# Side-chain swaps in a minibinder for a bacterial globin

The starting design is a helical, 70-residue minibinder that lays its fourth helix along its target, a bacterial globin, with its second and third helices adding contacts alongside. All structures and binding effects here come from computation rather than measurement.

Target sequence: MTLPKAQYGQGDATYQAAGKFEGILKLVVAFYGYMDTLPEAQHIRAMHPKDLELSIDKLACFLSGWMGGPRLYREKYGVIAIPSAHSHLNIGSAERDAWLMCMEKALADQDYSTDLQGYLLKQLAVPAERCRNLD

Starting design: NSMTWEELYEIIKGFDFYQLTLFIQNNEDAFQAAKEFVDNTPEEELTDFEKDLKEVVENVEYMAEILFSN

The predicted pose of the binder on its target:
């Protein structure tokens, strides 16, 4: 019998396990809390506006769709601006690692199973590394 | 090794949005094939599935703004 196996990566299973939008919002609030306070995160924090309220909502809305939930980012904020020729973010290994450190700590603060924490961190490490453009 | 659109489509047909997202973000050849297709196809010619793929490509392409500069 008969507990359903979590099927992360299918449908909205990850979104549900993360606690839907309310759970994702709690995760993102914690994530930016670590970005505000960890010395390792000073550089990535400086890439964000002084007031993080909009940043929190944008990332939470994005992660909703990214996890298979409602695609709230496109709904609320529209198409991500196509500024690739104008992106001047300097993202090296330290910035990637700081981002992932903040996320790892935020995940550990939630009522998430270790399986969910590991899955999310693994899947977010890929786009975090993809953003790296410096050594 | 490049991937053609036809090869990519055979792999991803039937994926939901989340499966598309994970596959495209995790496979550079797939990302490049998807981007070439959606960039060269007028919006009005895209199927609903291909519009979902276009959203995924845009998300992956502009991930730095999402993760690091909101």
């Amino acid at each position: 019998m008969t507990l359903p196996k979590a099927q992360y990566g299918q449908g909205d299973a990850t979104y549900q396990a993360a606690g839907k939008f309310e759970g994702i919002l709690k995760l993102v609030v914690a994530f930016y809390g670590y970005m505000d306070t960890l010395p390792e995160a000073q550089h990535i924090r400086a890439m964000h506006p002084k007031d993080l309220e909009l940043s929190i909502d944008k990332l939470a809305c994005f992660l909703s769709g990214w996890m298979g939930g409602p695609r709230l980012y496109r709904e609320k904020y529209g198409v991500i601006a196509i500024p690739s020729a104008h992106s001047h973010l300097n993202i090296g290994s330290a910035e990637r690692d700081a981002w992932l450190m903040c996320m790892e700590k935020a995940l550990a603060d939630q009522d998430y199973s270790t399986d969910l924490q590991g899955y999310l961190l693994k899947q977010l490490a890929v786009p975090a590394e993809r953003c790296r453009n410096l050594d | 090794n490049s991937m053609t659109w036809e090869e990519l489509y055979e792999i991803i047909k039937g994926f939901d949005f989340y499966q598309l997202t994970l596959f495209i973000q995790n496979n550079e050849d797939a990302f490049q094939a998807a981007k070439e297709f959606v960039d060269n196809t007028p919006e009005e010619e895209l199927t609903d599935f291909e519009k979902d793929l276009k959203e995924v490509v845009e998300n992956v392409e502009y991930m730095a703004e999402i993760l690091f500069s909101n």

Each candidate makes one or more swaps in the current lead, meaning the best design so far, and is compared with it.

## Around the target's arginines

Binder Glu28 forms a salt bridge with target Arg130. What is your best estimate: does Glu28→Asp strengthen, weaken or preserve binding?

Prediction: Preserves it, by this estimate. The shorter acid still reaches Arg130, and the starting design remains the lead.

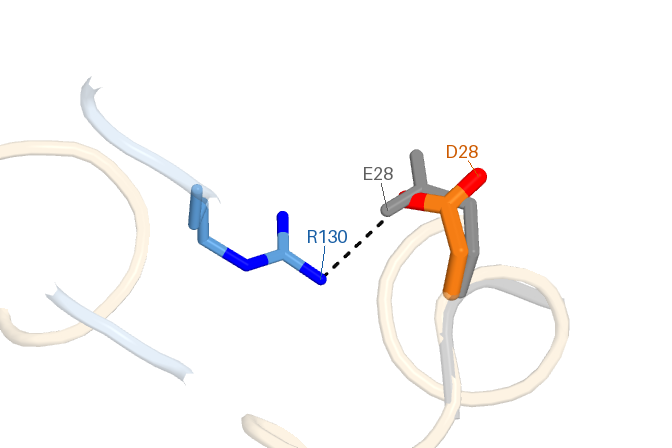
Glu28→Asp beside target Arg130, with the old side chain gray, the new one orange and target residues blue. Here and below, any dashes link polar atoms that lie close in one sampled model; the text goes by what most predictions agree on, which may be fewer bonds.

Binder Phe17 rests against target Arg71. In what direction, if any, would Phe17→Asp move binding?

Prediction: Sharply downward. Asp17 forms a salt bridge with Arg71, but binder Asp52 loses its own. The swap seems to sacrifice ring packing merely to exchange one charge partner for another.

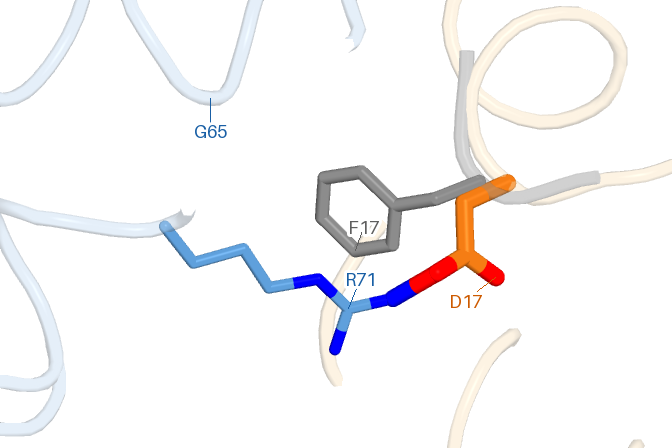
Phe17→Asp with target Gly65 and Arg71.

## Along the helical faces

Tyr62, in the binder's fourth helix, lies against target Ile80, Ile82 and Pro83. Does Tyr62→Gly render the binder less effective?

Prediction: No, more effective, and this becomes the current lead. Glycine only grazes the two isoleucines, while binder Glu58 gains contact with target Val79. The bulky ring may have kept this target loop from settling against the helix.

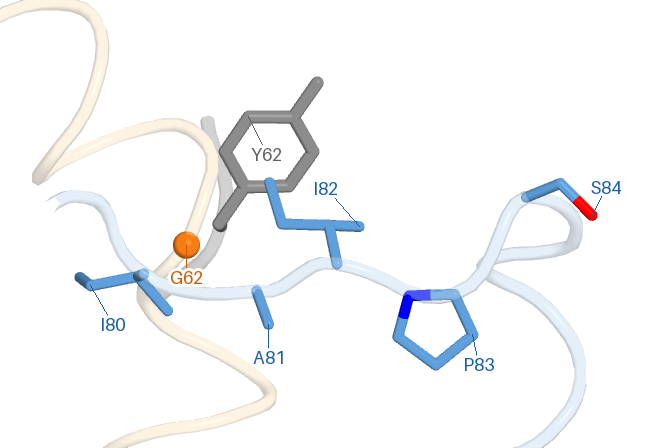
Tyr62→Gly beside the target stretch from Ile80 to Ser84.

Binder Asn26 hydrogen-bonds to target Gln123 and touches Val126, while binder Glu28 pairs with target Arg130. Would you expect Asn26→Ala/Glu28→Asp to strengthen, weaken or preserve binding?

Prediction: Strengthen it, and both swaps carry forward. Ala26 just brushes Val126, binder Gln25 now packs there, and Asp28 keeps the salt bridge. Since Glu28→Asp alone changed little, removing the polar asparagine beside a hydrophobic valine probably supplies the gain.

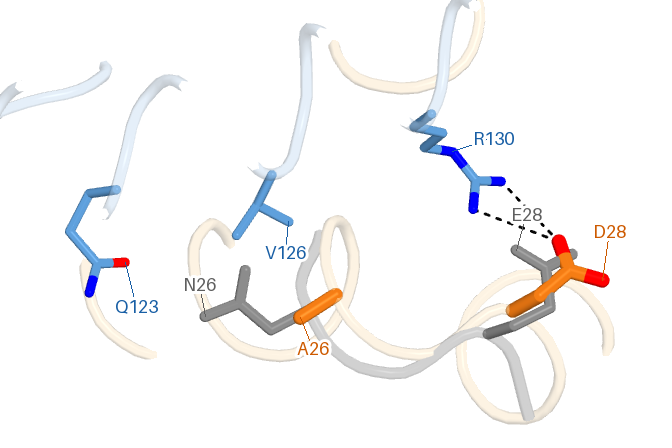
Asn26→Ala/Glu28→Asp with target Gln123, Val126 and Arg130.

Binder Asn59 leans on target Phe62. Which way, if any, would Asn59→Val move binding?

Prediction: Downward. Valine touches the same ring. Elsewhere, binder Glu55 gains a salt bridge to target Arg74 and binder Glu65 leaves target Ile82. These contacts give no clear explanation, though a beta-branched residue may sit poorly in the helix.

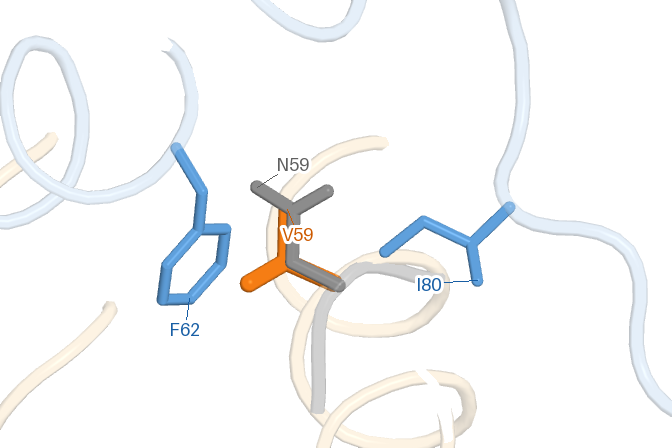
Asn59→Val with target Phe62 and Ile80.

Binder Tyr18 nestles among target Gly9, Thr14, Trp66, Met67 and Gly68, hydrogen-bonding to Thr14 and Tyr119. Binder Ala26 skims target Val126. Does Tyr18→Phe/Ala26→Leu make the binder less effective?

Prediction: Yes, far less effective. Leu26 packs against Val126, but Phe18 loses the hydrogen bonds and retains only Gly9 and Trp66. A purely nonpolar side chain may suit this partly polar site badly, although the candidate does not separate the swaps.

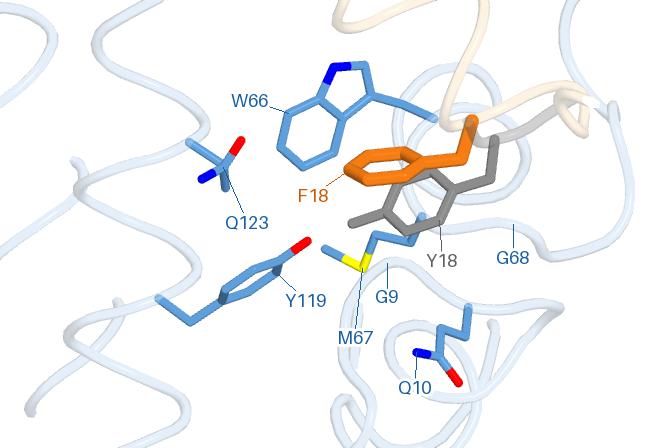
Tyr18→Phe among target Gly9, Trp66, Met67 and Tyr119.

## The hydrophobic end of the fourth helix

Binder Asp28 pairs with target Arg130, and binder Ile66 fits against target Phe62, Tyr73 and Ile80. By your estimate, does Asp28→Trp/Ile66→Thr strengthen, weaken or preserve binding?

Prediction: Weakens it. Trp28 lies against Arg130 with no salt bridge, and Thr66 keeps only Phe62. Binder Met63 and Glu65 also lose target Cys131 and Pro83, respectively. Threonine is plausibly too small and polar for this patch, but either swap could contribute.

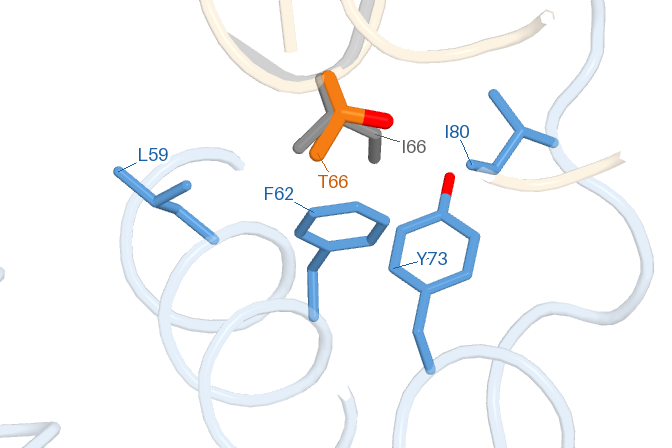
Ile66→Thr with target Leu59, Phe62, Tyr73 and Ile80.

Binder Phe68 fills a pocket lined by target Ile44, Met47, Ile91, Glu95, Trp99 and Cys131. In what direction, if any, would Phe68→Leu move binding?

Prediction: Downward. Leucine keeps the backbone hydrogen bond to target His48 but no longer reaches Met47 or Glu95, and some packing elsewhere slips. The pocket apparently needs the larger ring to fill it.

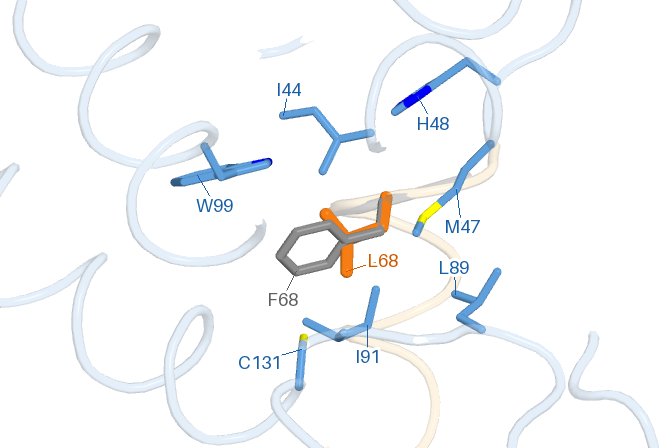
Phe68→Leu among target Ile44, Met47, His48, Ile91 and Trp99.

Binder Met63 touches target Phe62, Pro127 and Cys131. Does Met63→Phe render the binder less effective?

Prediction: No, about equally effective, so the lead keeps methionine. The ring holds Phe62 and Pro127 and trades Cys131 for target Arg130, suggesting that either hydrophobic side chain can cover this surface.

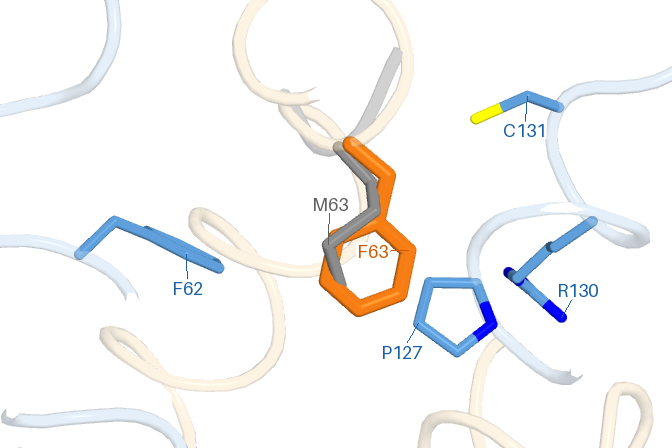
Met63→Phe with target Phe62, Pro127, Arg130 and Cys131.

## The second helix beside target Trp66

Binder Tyr18 hydrogen-bonds to target Thr14 and Tyr119, while binder Leu22 only skirts target Trp66, Tyr119 and Gln123. Would Tyr18→Asn/Leu22→Met strengthen, weaken or preserve binding?

Prediction: Strengthen it, by this estimate, and both swaps enter the current lead. Asn18 touches just target Gly9 and Gly68, while Met22 settles against Trp66 and Gln123. Binder Gln19 and Thr21 gain target Gln10 and Trp66, respectively, and binder Gln25 hydrogen-bonds to the Gln123 backbone. Together the swaps may seat the helix more closely, outweighing tyrosine's lost bonds.

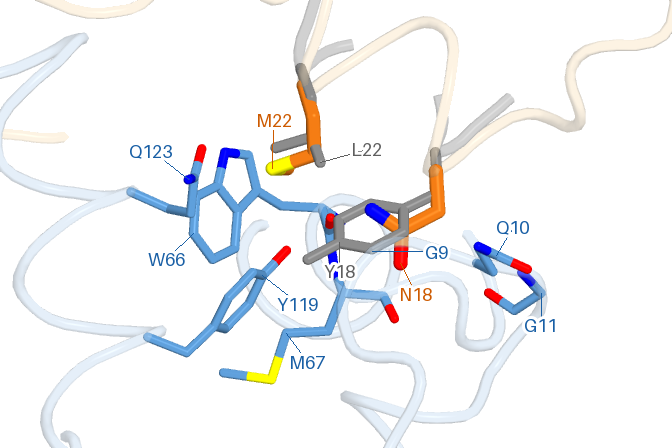
Tyr18→Asn/Leu22→Met with target Gly9, Gln10, Trp66, Tyr119 and Gln123.

Binder Phe17 rests on target Arg71, and binder Asn18 on target Gly9 and Gly68. Which way, if any, would Phe17→Glu/Asn18→Met move binding?

Prediction: Downward. Glu17 touches Arg71 and forms a salt bridge, and Met18 adds target Thr14, Met67 and Tyr119, but binder Thr21 loses target Trp66. Removing the ring is a likely cost, given the aspartate result, though losing polarity at position 18 may also matter.

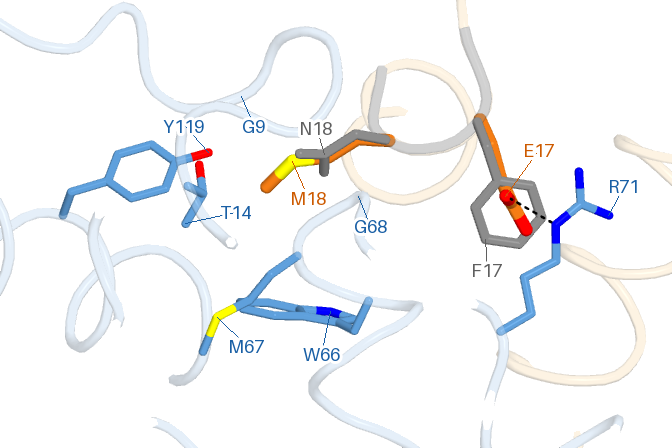
Phe17→Glu/Asn18→Met with target Gly9, Thr14, Arg71 and Tyr119.

Binder Asn18 meets those same glycines, and binder Leu67 lies against target Trp99 and Pro127. Does Asn18→Gln/Leu67→Met leave the binder less effective?

Prediction: No, about equally effective, and neither swap is kept. Gln18 adds target Gln10 and Met67 and hydrogen-bonds to the backbone of target Trp66. The binder's new methionine adds target Ala128, while binder Phe68 loses its backbone bond to target His48. Each swap conserves chemical character, and the gains and losses may cancel.

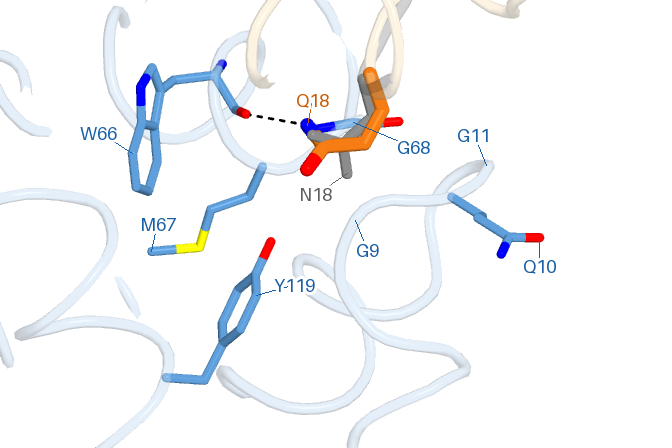
Asn18→Gln with target Gly9, Gln10, Trp66, Met67 and Gly68.

## Around the edges of the interface

Binder Asp28 pairs with target Arg130, and binder Ser69 touches target Leu89. Does Asp28→Glu/Ser69→Ala strengthen, weaken or preserve binding?

Prediction: Preserves it, by this estimate, leaving the lead unchanged. Both contacts survive, so the serine hydroxyl appears dispensable.

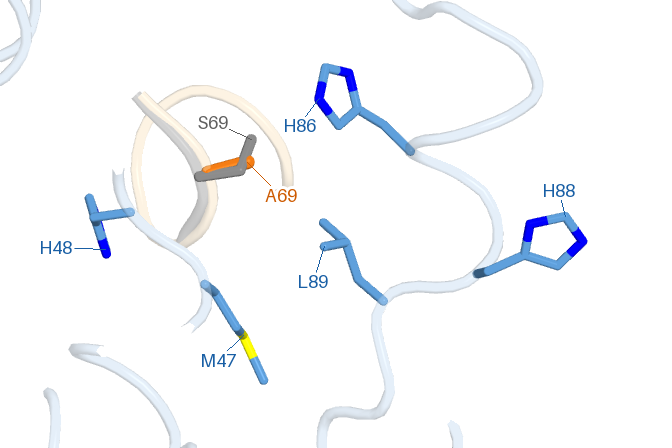
Ser69→Ala with target Met47, His48, His88 and Leu89.

Binder Met22 sits against target Trp66 and Gln123, with binder Ser69 still on target Leu89. In what direction, if any, would Met22→Leu/Ser69→Ala move binding?

Prediction: It stays about put, and the lead stands. Leu22 touches target Gly9 and Gln123, and Ala69 keeps Leu89. This hints that the earlier gain from Tyr18→Asn/Leu22→Met owes more to asparagine, though neither swap is tested alone.

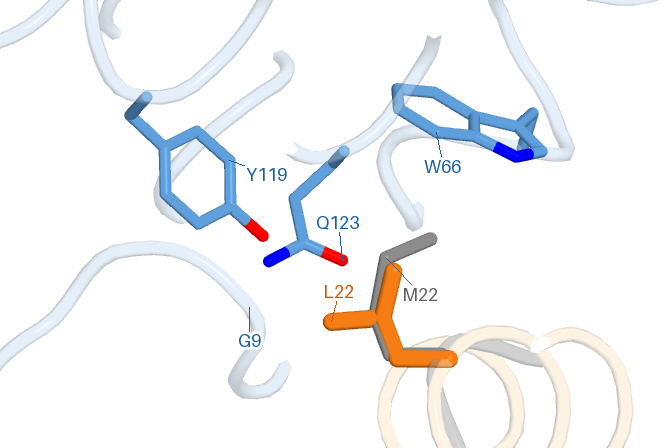
Met22→Leu with target Gly9, Trp66, Tyr119 and Gln123.

Binder Ala26 hardly reaches target Val126. Does Ala26→Leu alone render the binder less effective?

Prediction: No, about equally effective, so alanine stays. Leucine makes fuller contact with Val126 without evident benefit. That points to Tyr18→Phe as the cause of the earlier large drop, although the lead has since changed.

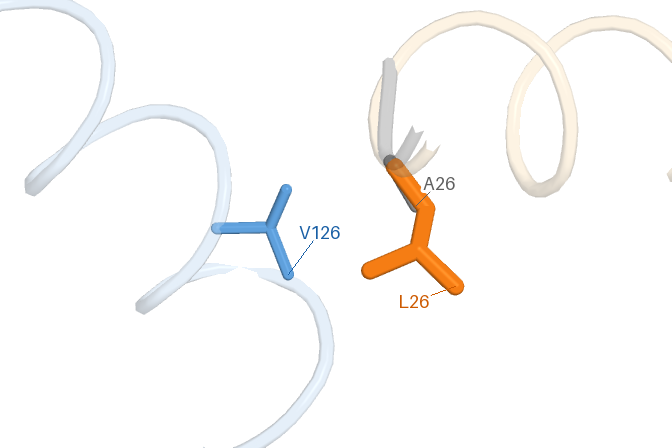
Ala26→Leu beside target Val126.

Binder Asp28 holds its salt bridge to target Arg130. Would you estimate that Asp28→Tyr strengthens, weakens or preserves binding?

Prediction: Preserves it, and the lead keeps aspartate. Tyrosine only grazes Arg130, so this salt bridge seems to contribute little. Ile66→Thr thus becomes the likelier liability in Asp28→Trp/Ile66→Thr, though tryptophan need not behave like tyrosine.

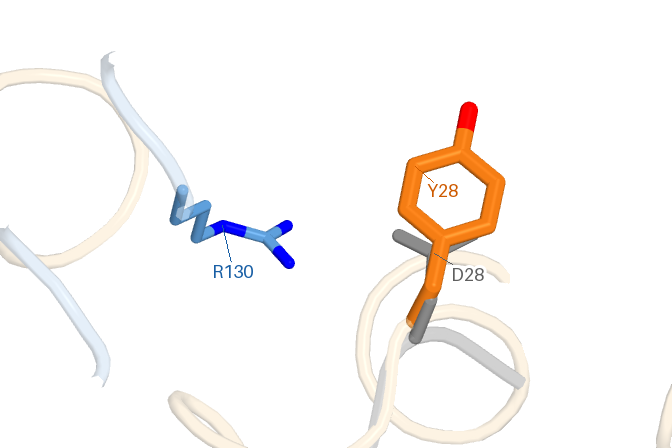
Asp28→Tyr beside target Arg130.

Binder Phe17 and Phe31 lie against target Arg71 and Arg130, respectively. Which way, if any, would Phe17→Glu/Phe31→Glu move binding?

Prediction: Downward. Both glutamates form salt bridges with their arginines, but binder Thr21, Glu58 and Glu65 lose packing elsewhere. Each arginine already has an acidic partner, so a ring against it may be worth more than another charge. The swaps' separate costs are unknown.

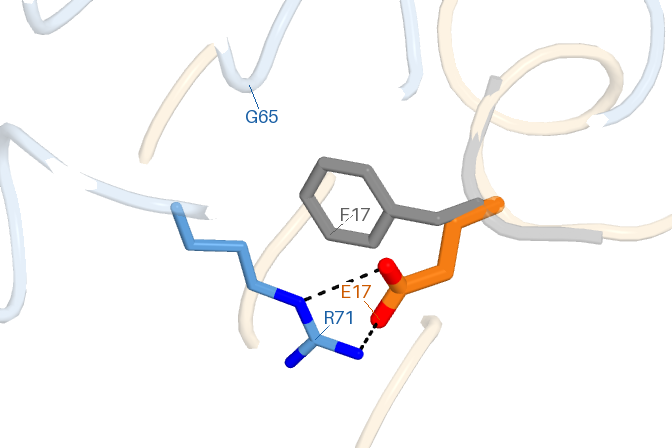
Phe17→Glu with target Gly65 and Arg71.

## The whole interface

The best design overall carries Tyr18→Asn/Leu22→Met/Asn26→Ala/Glu28→Asp/Tyr62→Gly. It is predicted to bind far better than the start, with a confidently modelled interface.

Final design: NSMTWEELYEIIKGFDFNQLTMFIQANDDAFQAAKEFVDNTPEEELTDFEKDLKEVVENVEGMAEILFSN

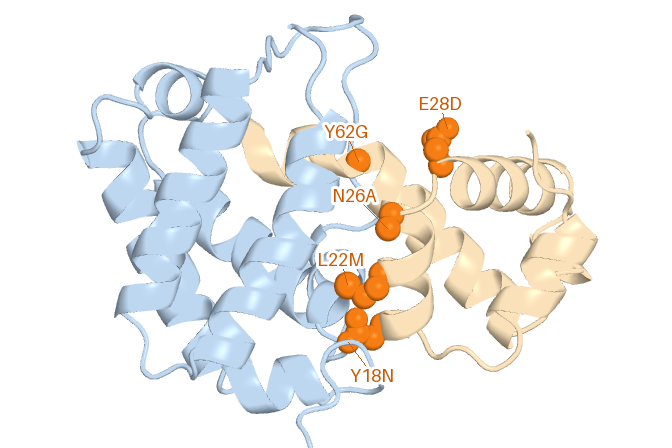
The final complex, with the target pale blue, the binder pale orange and side chains that differ from the start as orange spheres.

The predictions favor a binder anchored by hydrophobic residues on its fourth helix: phenylalanine at 68, probably isoleucine at 66, methionine or phenylalanine at 63, and leucine or methionine at 67. On that helix, glycine is preferred to tyrosine at 62, and asparagine to valine at 59.

On the binder's second helix, they favor Phe17 against target Arg71, a polar amide at 18, methionine or leucine at 22, and a nonpolar residue at 26. Binder positions 28 and 69 look tolerant. The changes to avoid are replacing the arginine-facing rings with acids, especially at 17, shrinking the anchor at 68 and probably the one at 66, and, by inference from paired swaps, making position 18 purely hydrophobic.